Designing a minibinder against a bacterial ubiquinone biosynthesis O-methyltransferase

Target sequence: MEFERIADIKRLNFIIKTLQQYLPQGAEVLDVGCGNGVISRSLGANGFNVKGIDISEKTIAKAKSLNTFSNVSFEVCSAEQLVASGKKYHAVICSEVLEHLNEPDKLLQTLHETIHDSGVLIVTVPNGNGPGSFL

Starting binder sequence: SNHQRLVVENDGGDVTVTLKGPDYEEKAKLLESYTDDDGNNVYVFMVDDHDDPDPDAVFVIEVYIDGDDDDGDIIIVIRRISKSDVKLALR

In silico complex, binder last:
């Protein structure tokens, strides 16, 4: 199940290109709110080691069923649970997630704690009538 | 505790970035702006990382806004780097 909107494809290609610009092959990437795993699988296909997380068991089951990459994994997990594990990532992707949350500031604070000191955070939100981007 | 956050605003094409903490507010410095080859309006900001004891620690914030598509995204890329590396990060 792949993206079909031009804006979705442009967003995906931007994320790939940006990570390739700043990070080496094999970098550890977290895809927060990964959905059915399109971004995660695309980054895996481009040489990154990717973990996709989502709170929905159904969503993660679907992501796992679509995944053919050994360098990509999916987990039912909140960002808070991930912080408790102590794992840090070279990049964190939070694409089209914040506009659906009651408390986006809490997620953003949590994401800051999961990034290596020299890591990259990429956040995407709709430009139109959605909530503003606040970090 | 010391929760700092970045606030990105787009008011009719006037893009700003502000770092806010519990008791302070600091506007990020606009380092450059341009339109990239894909038609995005790009704004690059810098602001000190107030939670880091290193005085050279800064956030560099890149804001990409698709100029041709109202249905497009706002994309924000945040990196924490040293001030000495900021010149290498600019085009």
């Amino acid at each position: 199940m792949e993206f079909e909107r031009i804006a979705d494809i442009k967003r995906l290609n931007f994320i790939i290109k940006t990570l390739q610009q700043y990070l080496p092959q094999g970098a550890e990437v977290l895809d927060v709110g990964c959905g059915n795993g399109v971004i995660s699988r695309s980054l895996g296909a481009n040489g990154f080691n990717v973990k996709g997380i989502d709170i929905s068991e159904k969503t993660i089951a679907k992501a796992k069923s679509l995944n053919t990459f050994s360098n990509v994994s999916f987990e039912v997990c909140s960002a808070e649970q991930l912080v408790a594990s102590g794992k840090k990532y070279h990049a964190v992707i939070c694409s089209e997630v914040l506009e659906h949350l009651n408390e986006p500031d809490k997620l953003l604070q949590t994401l800051h704690e999961t990034i290596h000191d020299s890591g990259v955070l990429i956040v995407t939100v709709p430009n139109g009538n959605g909530p503003g981007s606040f970090l | 505790s010391n929760h700092q956050r970045l606030v990105v605003e787009n008011d009719g094409g006037d893009v700003t970035v502000t770092l806010k903490g519990p008791d302070y507010e600091e506007k990020a410095k606009l380092l450059e702006s341009y339109t990239d080859d894909d038609g995005n309006n790009v704004y690059v900001f810098m602001v000190d990382d107030h939670d880091d004891p290193d005085p050279d620690a800064v956030f560099v914030i890149e804001v990409y806004i698709d100029g041709d598509d109202d249905d497009g995204d706002i994309i924000i890329v945040i990196r924490r780097i040293s001030k000495s590396d900021v010149k290498l990060a600019l085009r």

All structures and effects on binding described here come from computation rather than measurement.

Round 1. What happens when binder arginine 80, on strand 7, changes to threonine?

Prediction: binding is essentially unchanged, and the starting design remains the parent. Arg80 forms a salt bridge with Asp117 in a target loop, whereas the short, neutral threonine only brushes the target's Ser118 and Gly119. The charge pair appears dispensable.

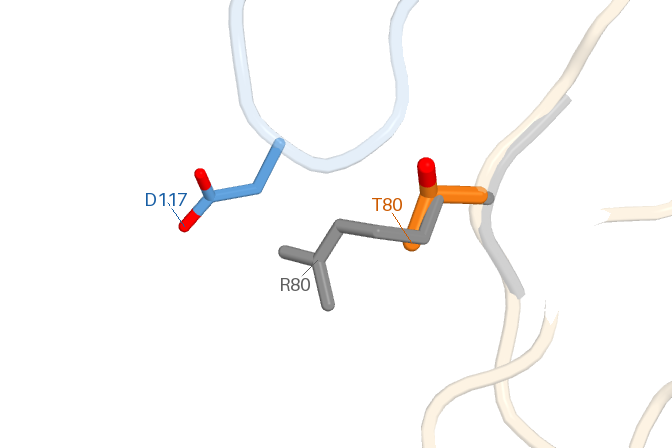
Arginine 80 to threonine beside target Asp117, with the old side chain gray, the new one orange and target residues blue, as in every close-up. Throughout, dashed lines are the polar contacts of just the one model drawn; the description keeps to bonds found in a majority of the models.

Round 2. What does changing valine 77 to glutamine do on the same strand?

Prediction: this substitution is predicted to weaken binding and is dropped. Valine nestles against the target's Phe14, Thr18 and Ile122, where a helix meets a strand. Glutamine lies against target Tyr22 and Val120 instead, and binder Glu62 loses its hydrogen bond to Tyr22. A longer, polar side chain probably suits the largely nonpolar patch poorly.

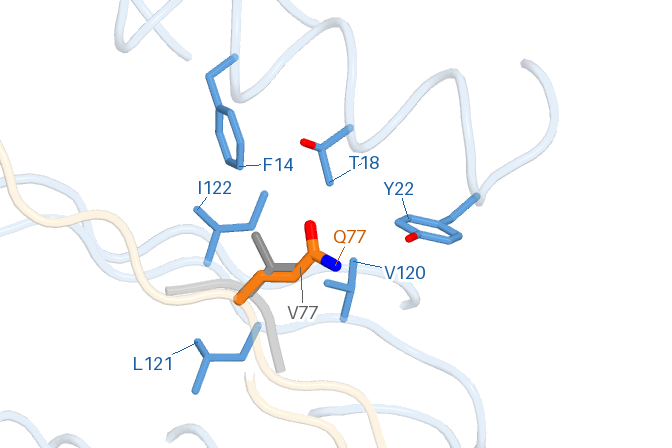
Valine 77 to glutamine, with target Phe14, Thr18, Tyr22, Val120 and Ile122.

Round 3. How does the binder respond to changing leucine 6 to valine on strand 1?

Prediction: no appreciable change is expected, so the parent stays. Leucine rests against the target's last residue, Leu135, and shares a backbone hydrogen bond with it. Valine makes both kinds of contact with neighboring Phe134, apparently an even trade.

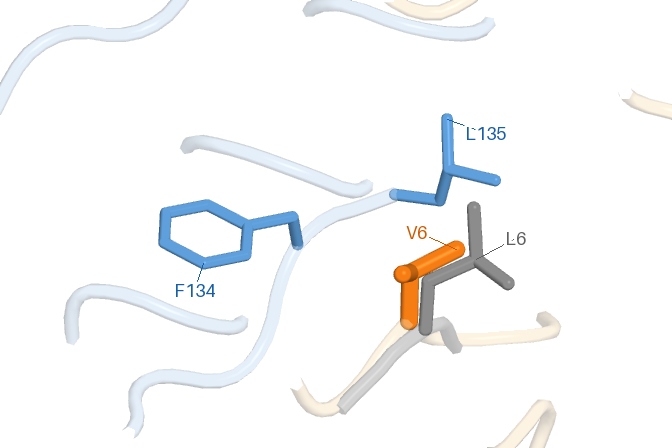
Leucine 6 to valine, with target Phe134 and Leu135.

Round 4. What follows from changing aspartate 66 to valine on strand 6?

Prediction: computed affinity holds level, and valine is not adopted. The aspartate's salt bridge to target Lys10 disappears, and valine finds no lasting partner. Elsewhere, binder Ile74 gains contact with target Phe134 while binder Ile78 leaves target Leu135. This salt bridge also seems to contribute little.

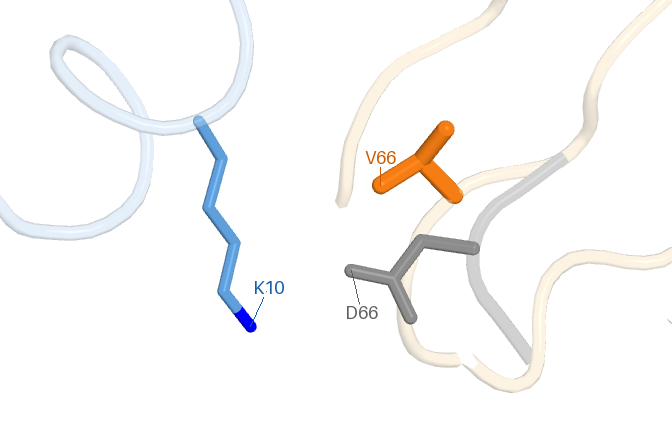
Aspartate 66 to valine, with target Lys10.

Round 5. What is the effect of changing valine 7 to isoleucine on strand 1?

Prediction: the variant is predicted to bind about as well as the parent, which is retained. Valine sits against target Phe134, but isoleucine only grazes Ser133 through Leu135, and binder Ile78 again leaves target Leu135. The extra carbon brings no closer fit.

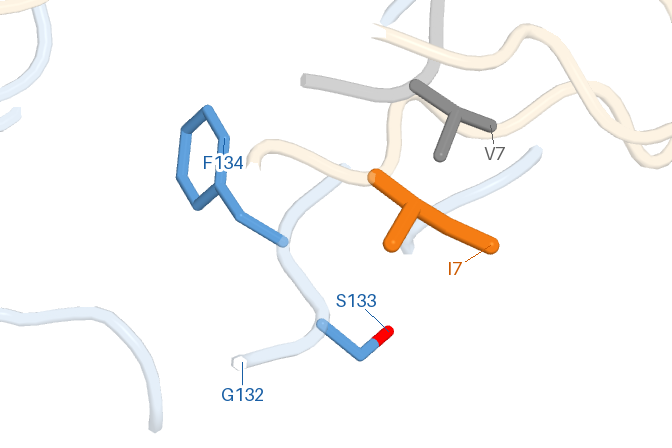
Valine 7 to isoleucine, with target Gly132, Ser133 and Phe134.

Round 6. What if leucine 6 changes to tyrosine and arginine 79, on strand 7, to alanine?

Prediction: the pair gives a predicted loss and is discarded. Tyrosine gives up leucine's backbone hydrogen bond and close contact with target Leu135. Alanine still meets target Tyr22 but no longer reaches Val120, which arginine's long side chain covered. Other contacts shift as well, and the loss cannot be assigned to either substitution alone.

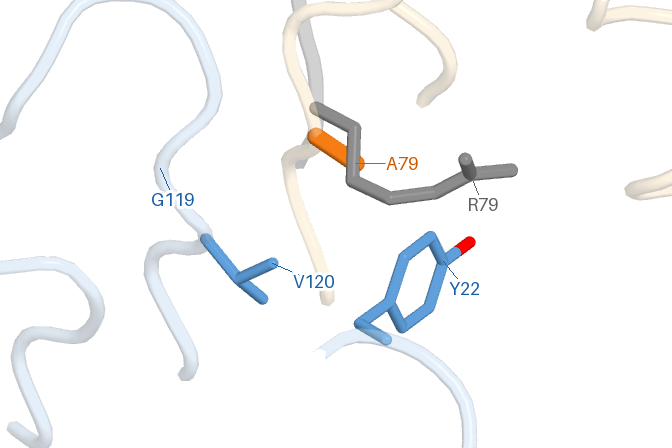
Arginine 79 to alanine, with target Tyr22, Gly119 and Val120.

Round 7. What comes of changing glutamate 62 to asparagine on strand 6, together with loop aspartate 73 to glutamate?

Prediction: modelled binding stays about the same, and neither is kept. Asn62 loses the hydrogen bond to target Tyr22. Glu73 behaves like the aspartate, pairing with target Arg11 while lying near the like-charged Glu96. Since the Tyr22 bond seems expendable here, its loss probably does not explain round 2.

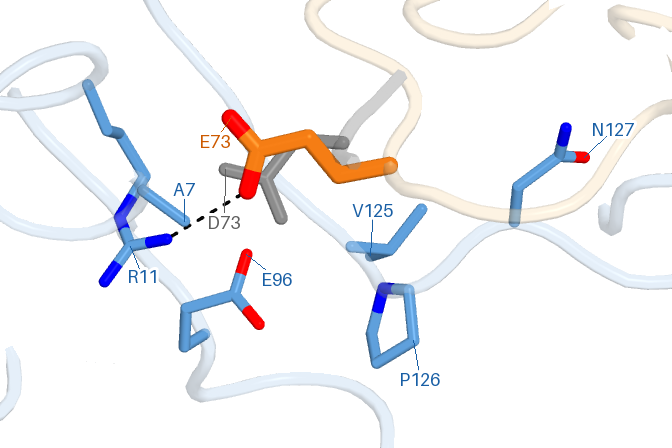
Aspartate 73 to glutamate, with target Arg11, Glu96 and Asn127.

Round 8. How does the design fare on changing valine 77 to lysine and the terminal arginine 91 to phenylalanine?

Prediction: the pair is predicted to destabilize the complex severely and is rejected. Like glutamine, lysine abandons the target's Phe14, Thr18 and Ile122 for Tyr22 and Val120, this time hydrogen bonding to Tyr22. Position 91 has no lasting target contact in either form. Round 2 makes lysine the likelier cause, as a charge suits a nonpolar patch badly, though its effect is not isolated.

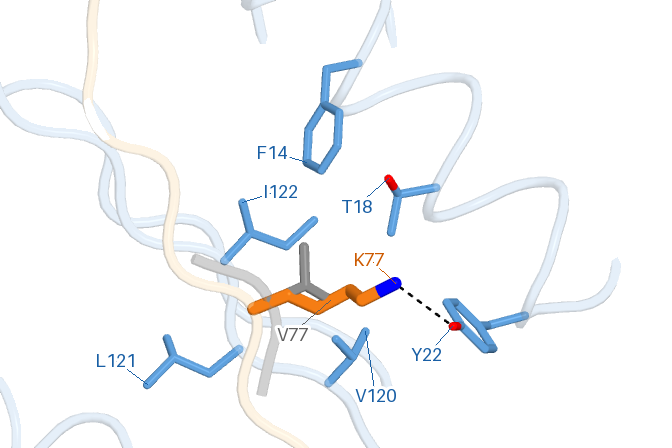
Valine 77 to lysine, with target Phe14, Thr18, Tyr22, Val120 and Ile122.

Round 9. What results from changing tyrosine 34 to arginine on strand 4, along with arginine 80 to lysine?

Prediction: affinity is expected to stay level, leaving the parent in place. Neither residue at position 34 engages the target. Lys80 keeps the positive charge but not the salt bridge, merely skimming target Asp117 through Gly119, which agrees with round 1.

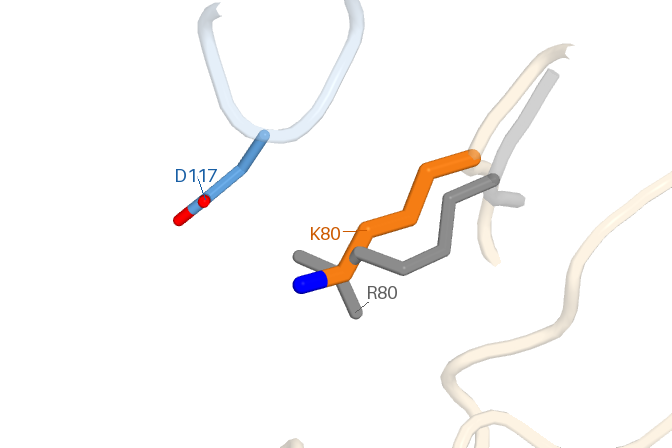
Arginine 80 to lysine, with target Asp117.

Round 10. What happens on changing valine 8 to alanine on strand 1?

Prediction: this is predicted to strengthen binding, and the variant becomes the parent. Valine hardly reaches target Ser133. Alanine uses its backbone to hydrogen bond with Ser133 and Phe134, and fits against Phe134 and Leu135. Binder Glu9 now meets target Ser133, and binder Asn10 forms a backbone hydrogen bond with target Gly132, although binder Leu6 and Ile78 lose side-chain contact with Leu135. The smaller residue probably lets the strand draw close enough to pair with the target's tail.

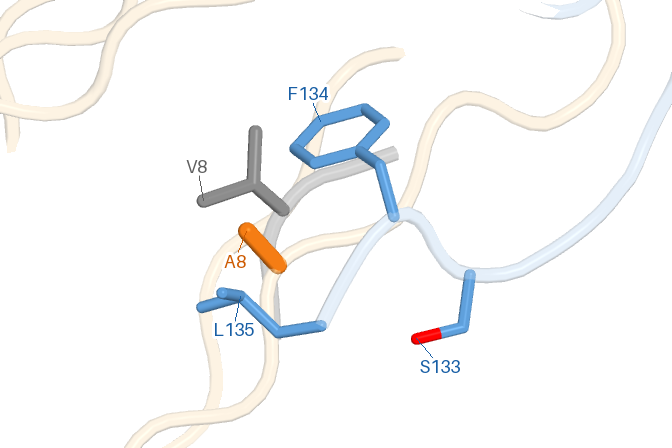
Valine 8 to alanine, with target Ser133, Phe134 and Leu135.

Round 11. What about changing glutamate 9 to methionine on strand 1 and tyrosine 64 to arginine on strand 6?

Prediction: there is no clear predicted gain or loss, so neither is kept. Methionine adds target Gly132 to glutamate's contact with Ser133, but binder Ala8 loses its hydrogen bond to Ser133. Arginine lies against target Phe14 as tyrosine did, perhaps because its long carbon chain can stand in for the ring.

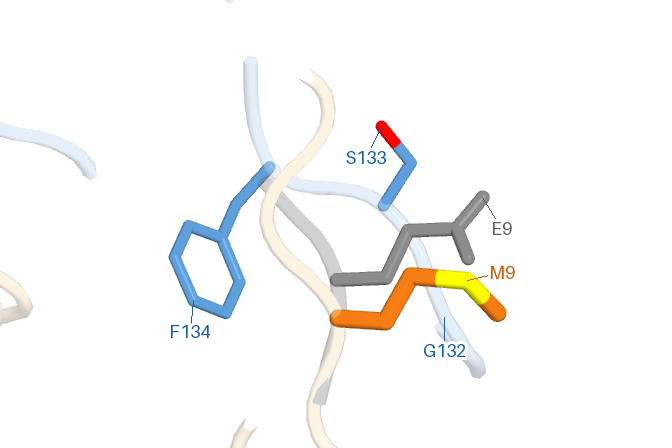
Glutamate 9 to methionine, with target Gly132, Ser133 and Phe134.

Round 12. What does changing aspartate 38 to asparagine do in a binder loop?

Prediction: computed binding is about the same, and the parent stands. Aspartate has only a marginal contact with target Lys17, and asparagine has no persistent partner. The charge seems too peripheral to matter.

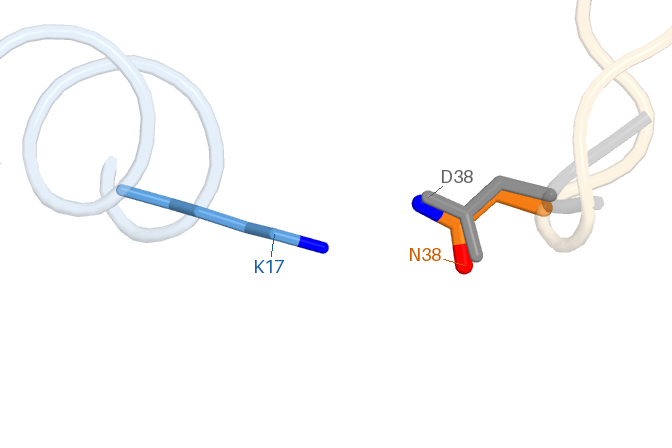
Aspartate 38 to asparagine, with target Lys17.

Round 13. What follows from changing aspartate 11 to methionine on strand 1, with aspartate 38 to serine?

Prediction: no real shift in affinity is expected, and both are set aside. Asp11 only grazes target Pro131, and methionine does little more at Pro131 and Gly132. Ser38 loses the faint contact with target Lys17. Binder Ala8 again loses its hydrogen bond to target Ser133, suggesting that this particular bond is not essential.

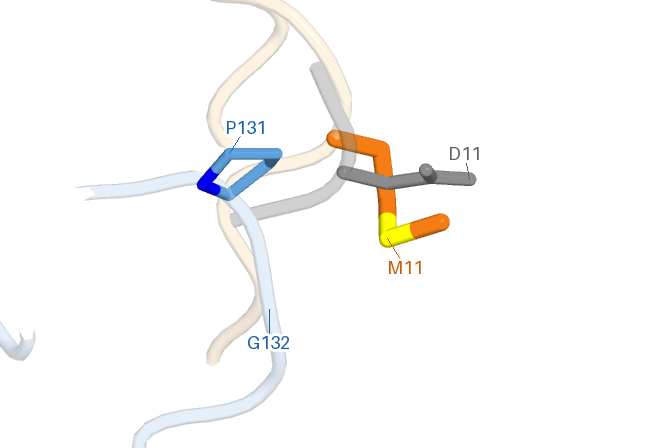
Aspartate 11 to methionine, with target Pro131 and Gly132.

Round 14. What is the effect of changing isoleucine 74 to leucine on strand 7?

Prediction: the variant is predicted to bind more weakly and is dropped. Both residues form a backbone hydrogen bond with target Val125 and touch Asn127, but leucine's side chain meets Val125 in place of Phe134. Binder Ala8 loses its hydrogen bonds to target Ser133 and Phe134, while binder Leu6 and Ile78 return to target Leu135. Isoleucine's branch near the backbone may help hold the tail as arranged in round 10.

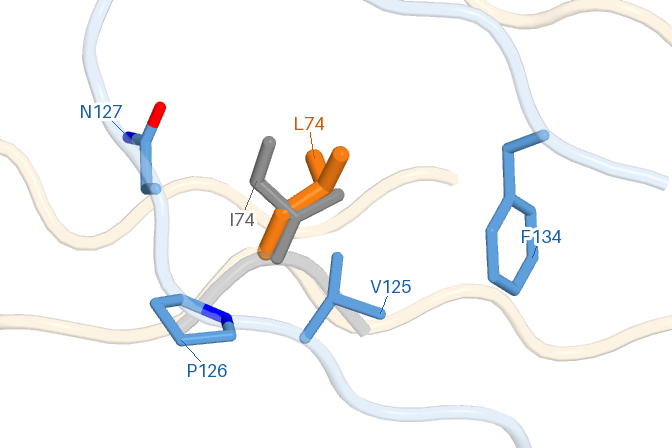
Isoleucine 74 to leucine, with target Val125, Asn127 and Phe134.

Round 15. What if loop glycine 72 changes to alanine and isoleucine 76, on strand 7, to leucine?

Prediction: together they are expected to enhance affinity, and both enter the new parent. Ala72 loses glycine's backbone hydrogen bond to target Asn127. Leu76 keeps the backbone bond to target Val123, while its side chain moves from Leu135 to Val125. Binder Gln4 and Leu6 now reach target Leu108, and binder Arg5 reaches Pro104. Salt bridges from binder Arg5 to target Asp105 and binder Asp73 to target Arg11 are lost. The added nonpolar contact may outweigh these losses, but neither substitution can take the credit alone.

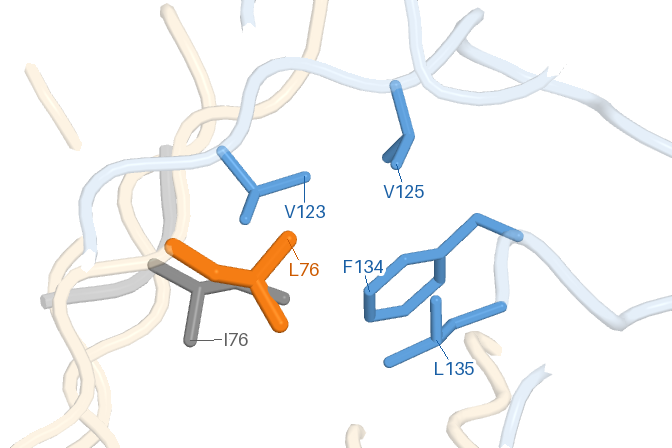
Isoleucine 76 to leucine, with target Val123, Val125, Phe134 and Leu135.

Round 16. What comes of changing loop aspartate 70 to glutamate and arginine 80 to glutamine?

Prediction: modelled affinity is largely unmoved, and the parent is retained. Position 70 hydrogen bonds to target Asn127 through its backbone with either side chain. Glutamine gives up arginine's close contact with target His112 and its salt bridge to Asp117, so that bridge again looks optional.

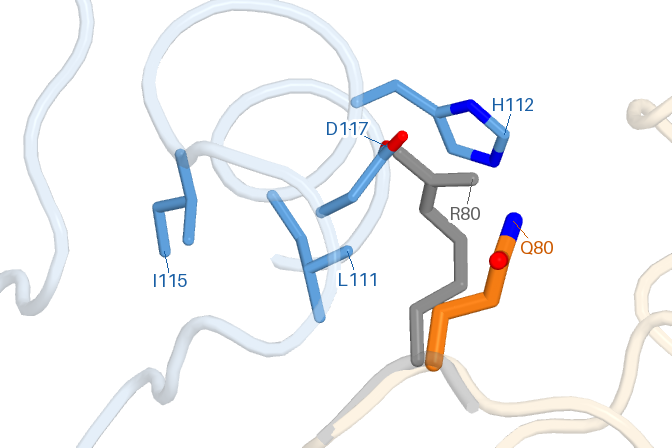
Arginine 80 to glutamine, with target Leu111, His112 and Asp117.

Round 17. How does the binder respond to changing isoleucine 78 to glutamate on strand 7?

Prediction: the result is a large predicted loss, and glutamate is rejected. Isoleucine lies against the target's Leu111 and Leu121. Glutamate keeps its contact and backbone bond with Leu121, but leaves Leu111 and hydrogen bonds to His112. Binder residues 4 to 6 also lose their contacts with target Pro104 and Leu108. Placing a charge beside leucines probably costs far more than the new bond repays.

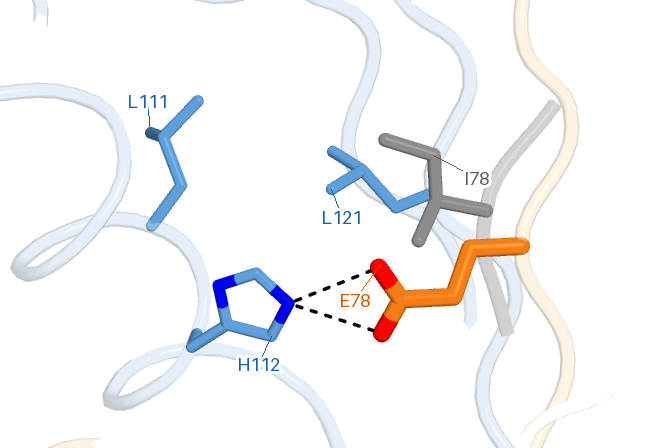
Isoleucine 78 to glutamate, with target Leu111, His112 and Leu121.

Round 18. What happens when loop aspartate 49 changes to tyrosine?

Prediction: this is expected to reduce affinity, so aspartate stays. Its hydrogen bond to target His112 gives way to simple contact with the tyrosine. Binder Gln4 and Arg5 leave target Leu108 and Pro104, and binder Ala8 loses its backbone bond to target Phe134. The missing bond to His112, the ring's bulk, or both may be responsible.

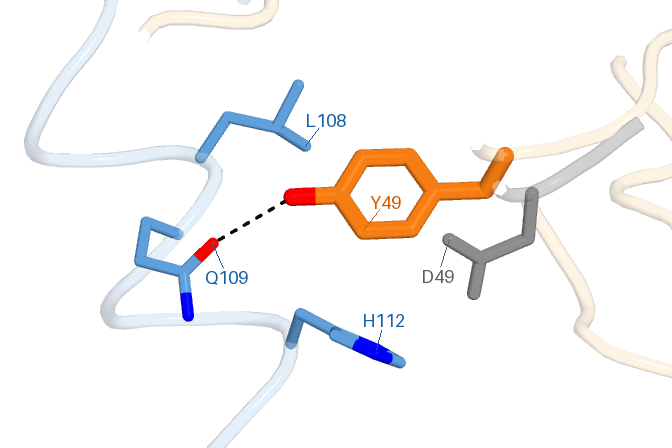
Aspartate 49 to tyrosine, with target Leu108, Gln109 and His112.

The best design overall comes from round 15 and carries valine 8 to alanine, glycine 72 to alanine and isoleucine 76 to leucine. It is predicted to bind much more tightly than the starting design, and its modelled interface is a confident one.

Final binder sequence: SNHQRLVAENDGGDVTVTLKGPDYEEKAKLLESYTDDDGNNVYVFMVDDHDDPDPDAVFVIEVYIDGDDDDADIILVIRRISKSDVKLALR

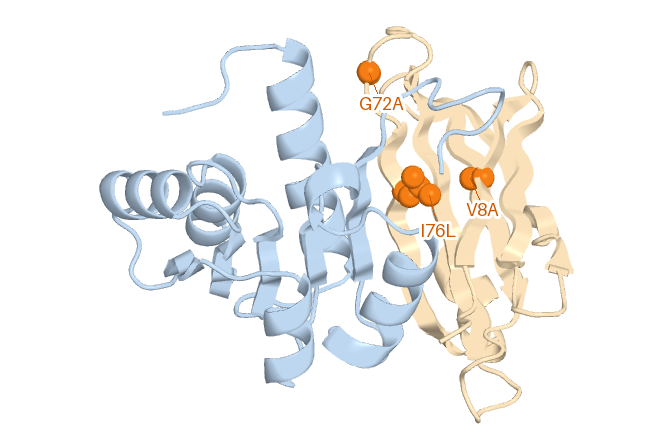
The final complex, with the target pale blue, the binder pale orange and side chains that differ from the start shown as orange spheres.

What does this target want from a binder? The predictions favor backbone pairing in two places. Binder positions 74, 76 and 78 pair with the target's Val125, Val123 and Leu121, while binder positions 8 and 10 pair with its tail, Gly132 through Leu135. There, a small alanine is preferred to valine at position 8.

The predictions also favor well-fitted nonpolar side chains along binder strand 7: valine at 77 against target Phe14 and Thr18, isoleucine at 78 against Leu111 and Leu121, and isoleucine at 74 against Phe134. Leu76 and Ala72 are supported only as a pair. In the loop facing target His112, a short hydrogen-bonding aspartate is preferred at position 49.

The substitutions to avoid are polar or charged residues at 77, a negative charge at 78, leucine at 74, a bulky ring at 49, and tyrosine at 6 combined with alanine at 79. The salt bridges made by binder positions 66 and 80 appear optional, so the predictions put nonpolar fit and backbone pairing ahead of such charge pairs.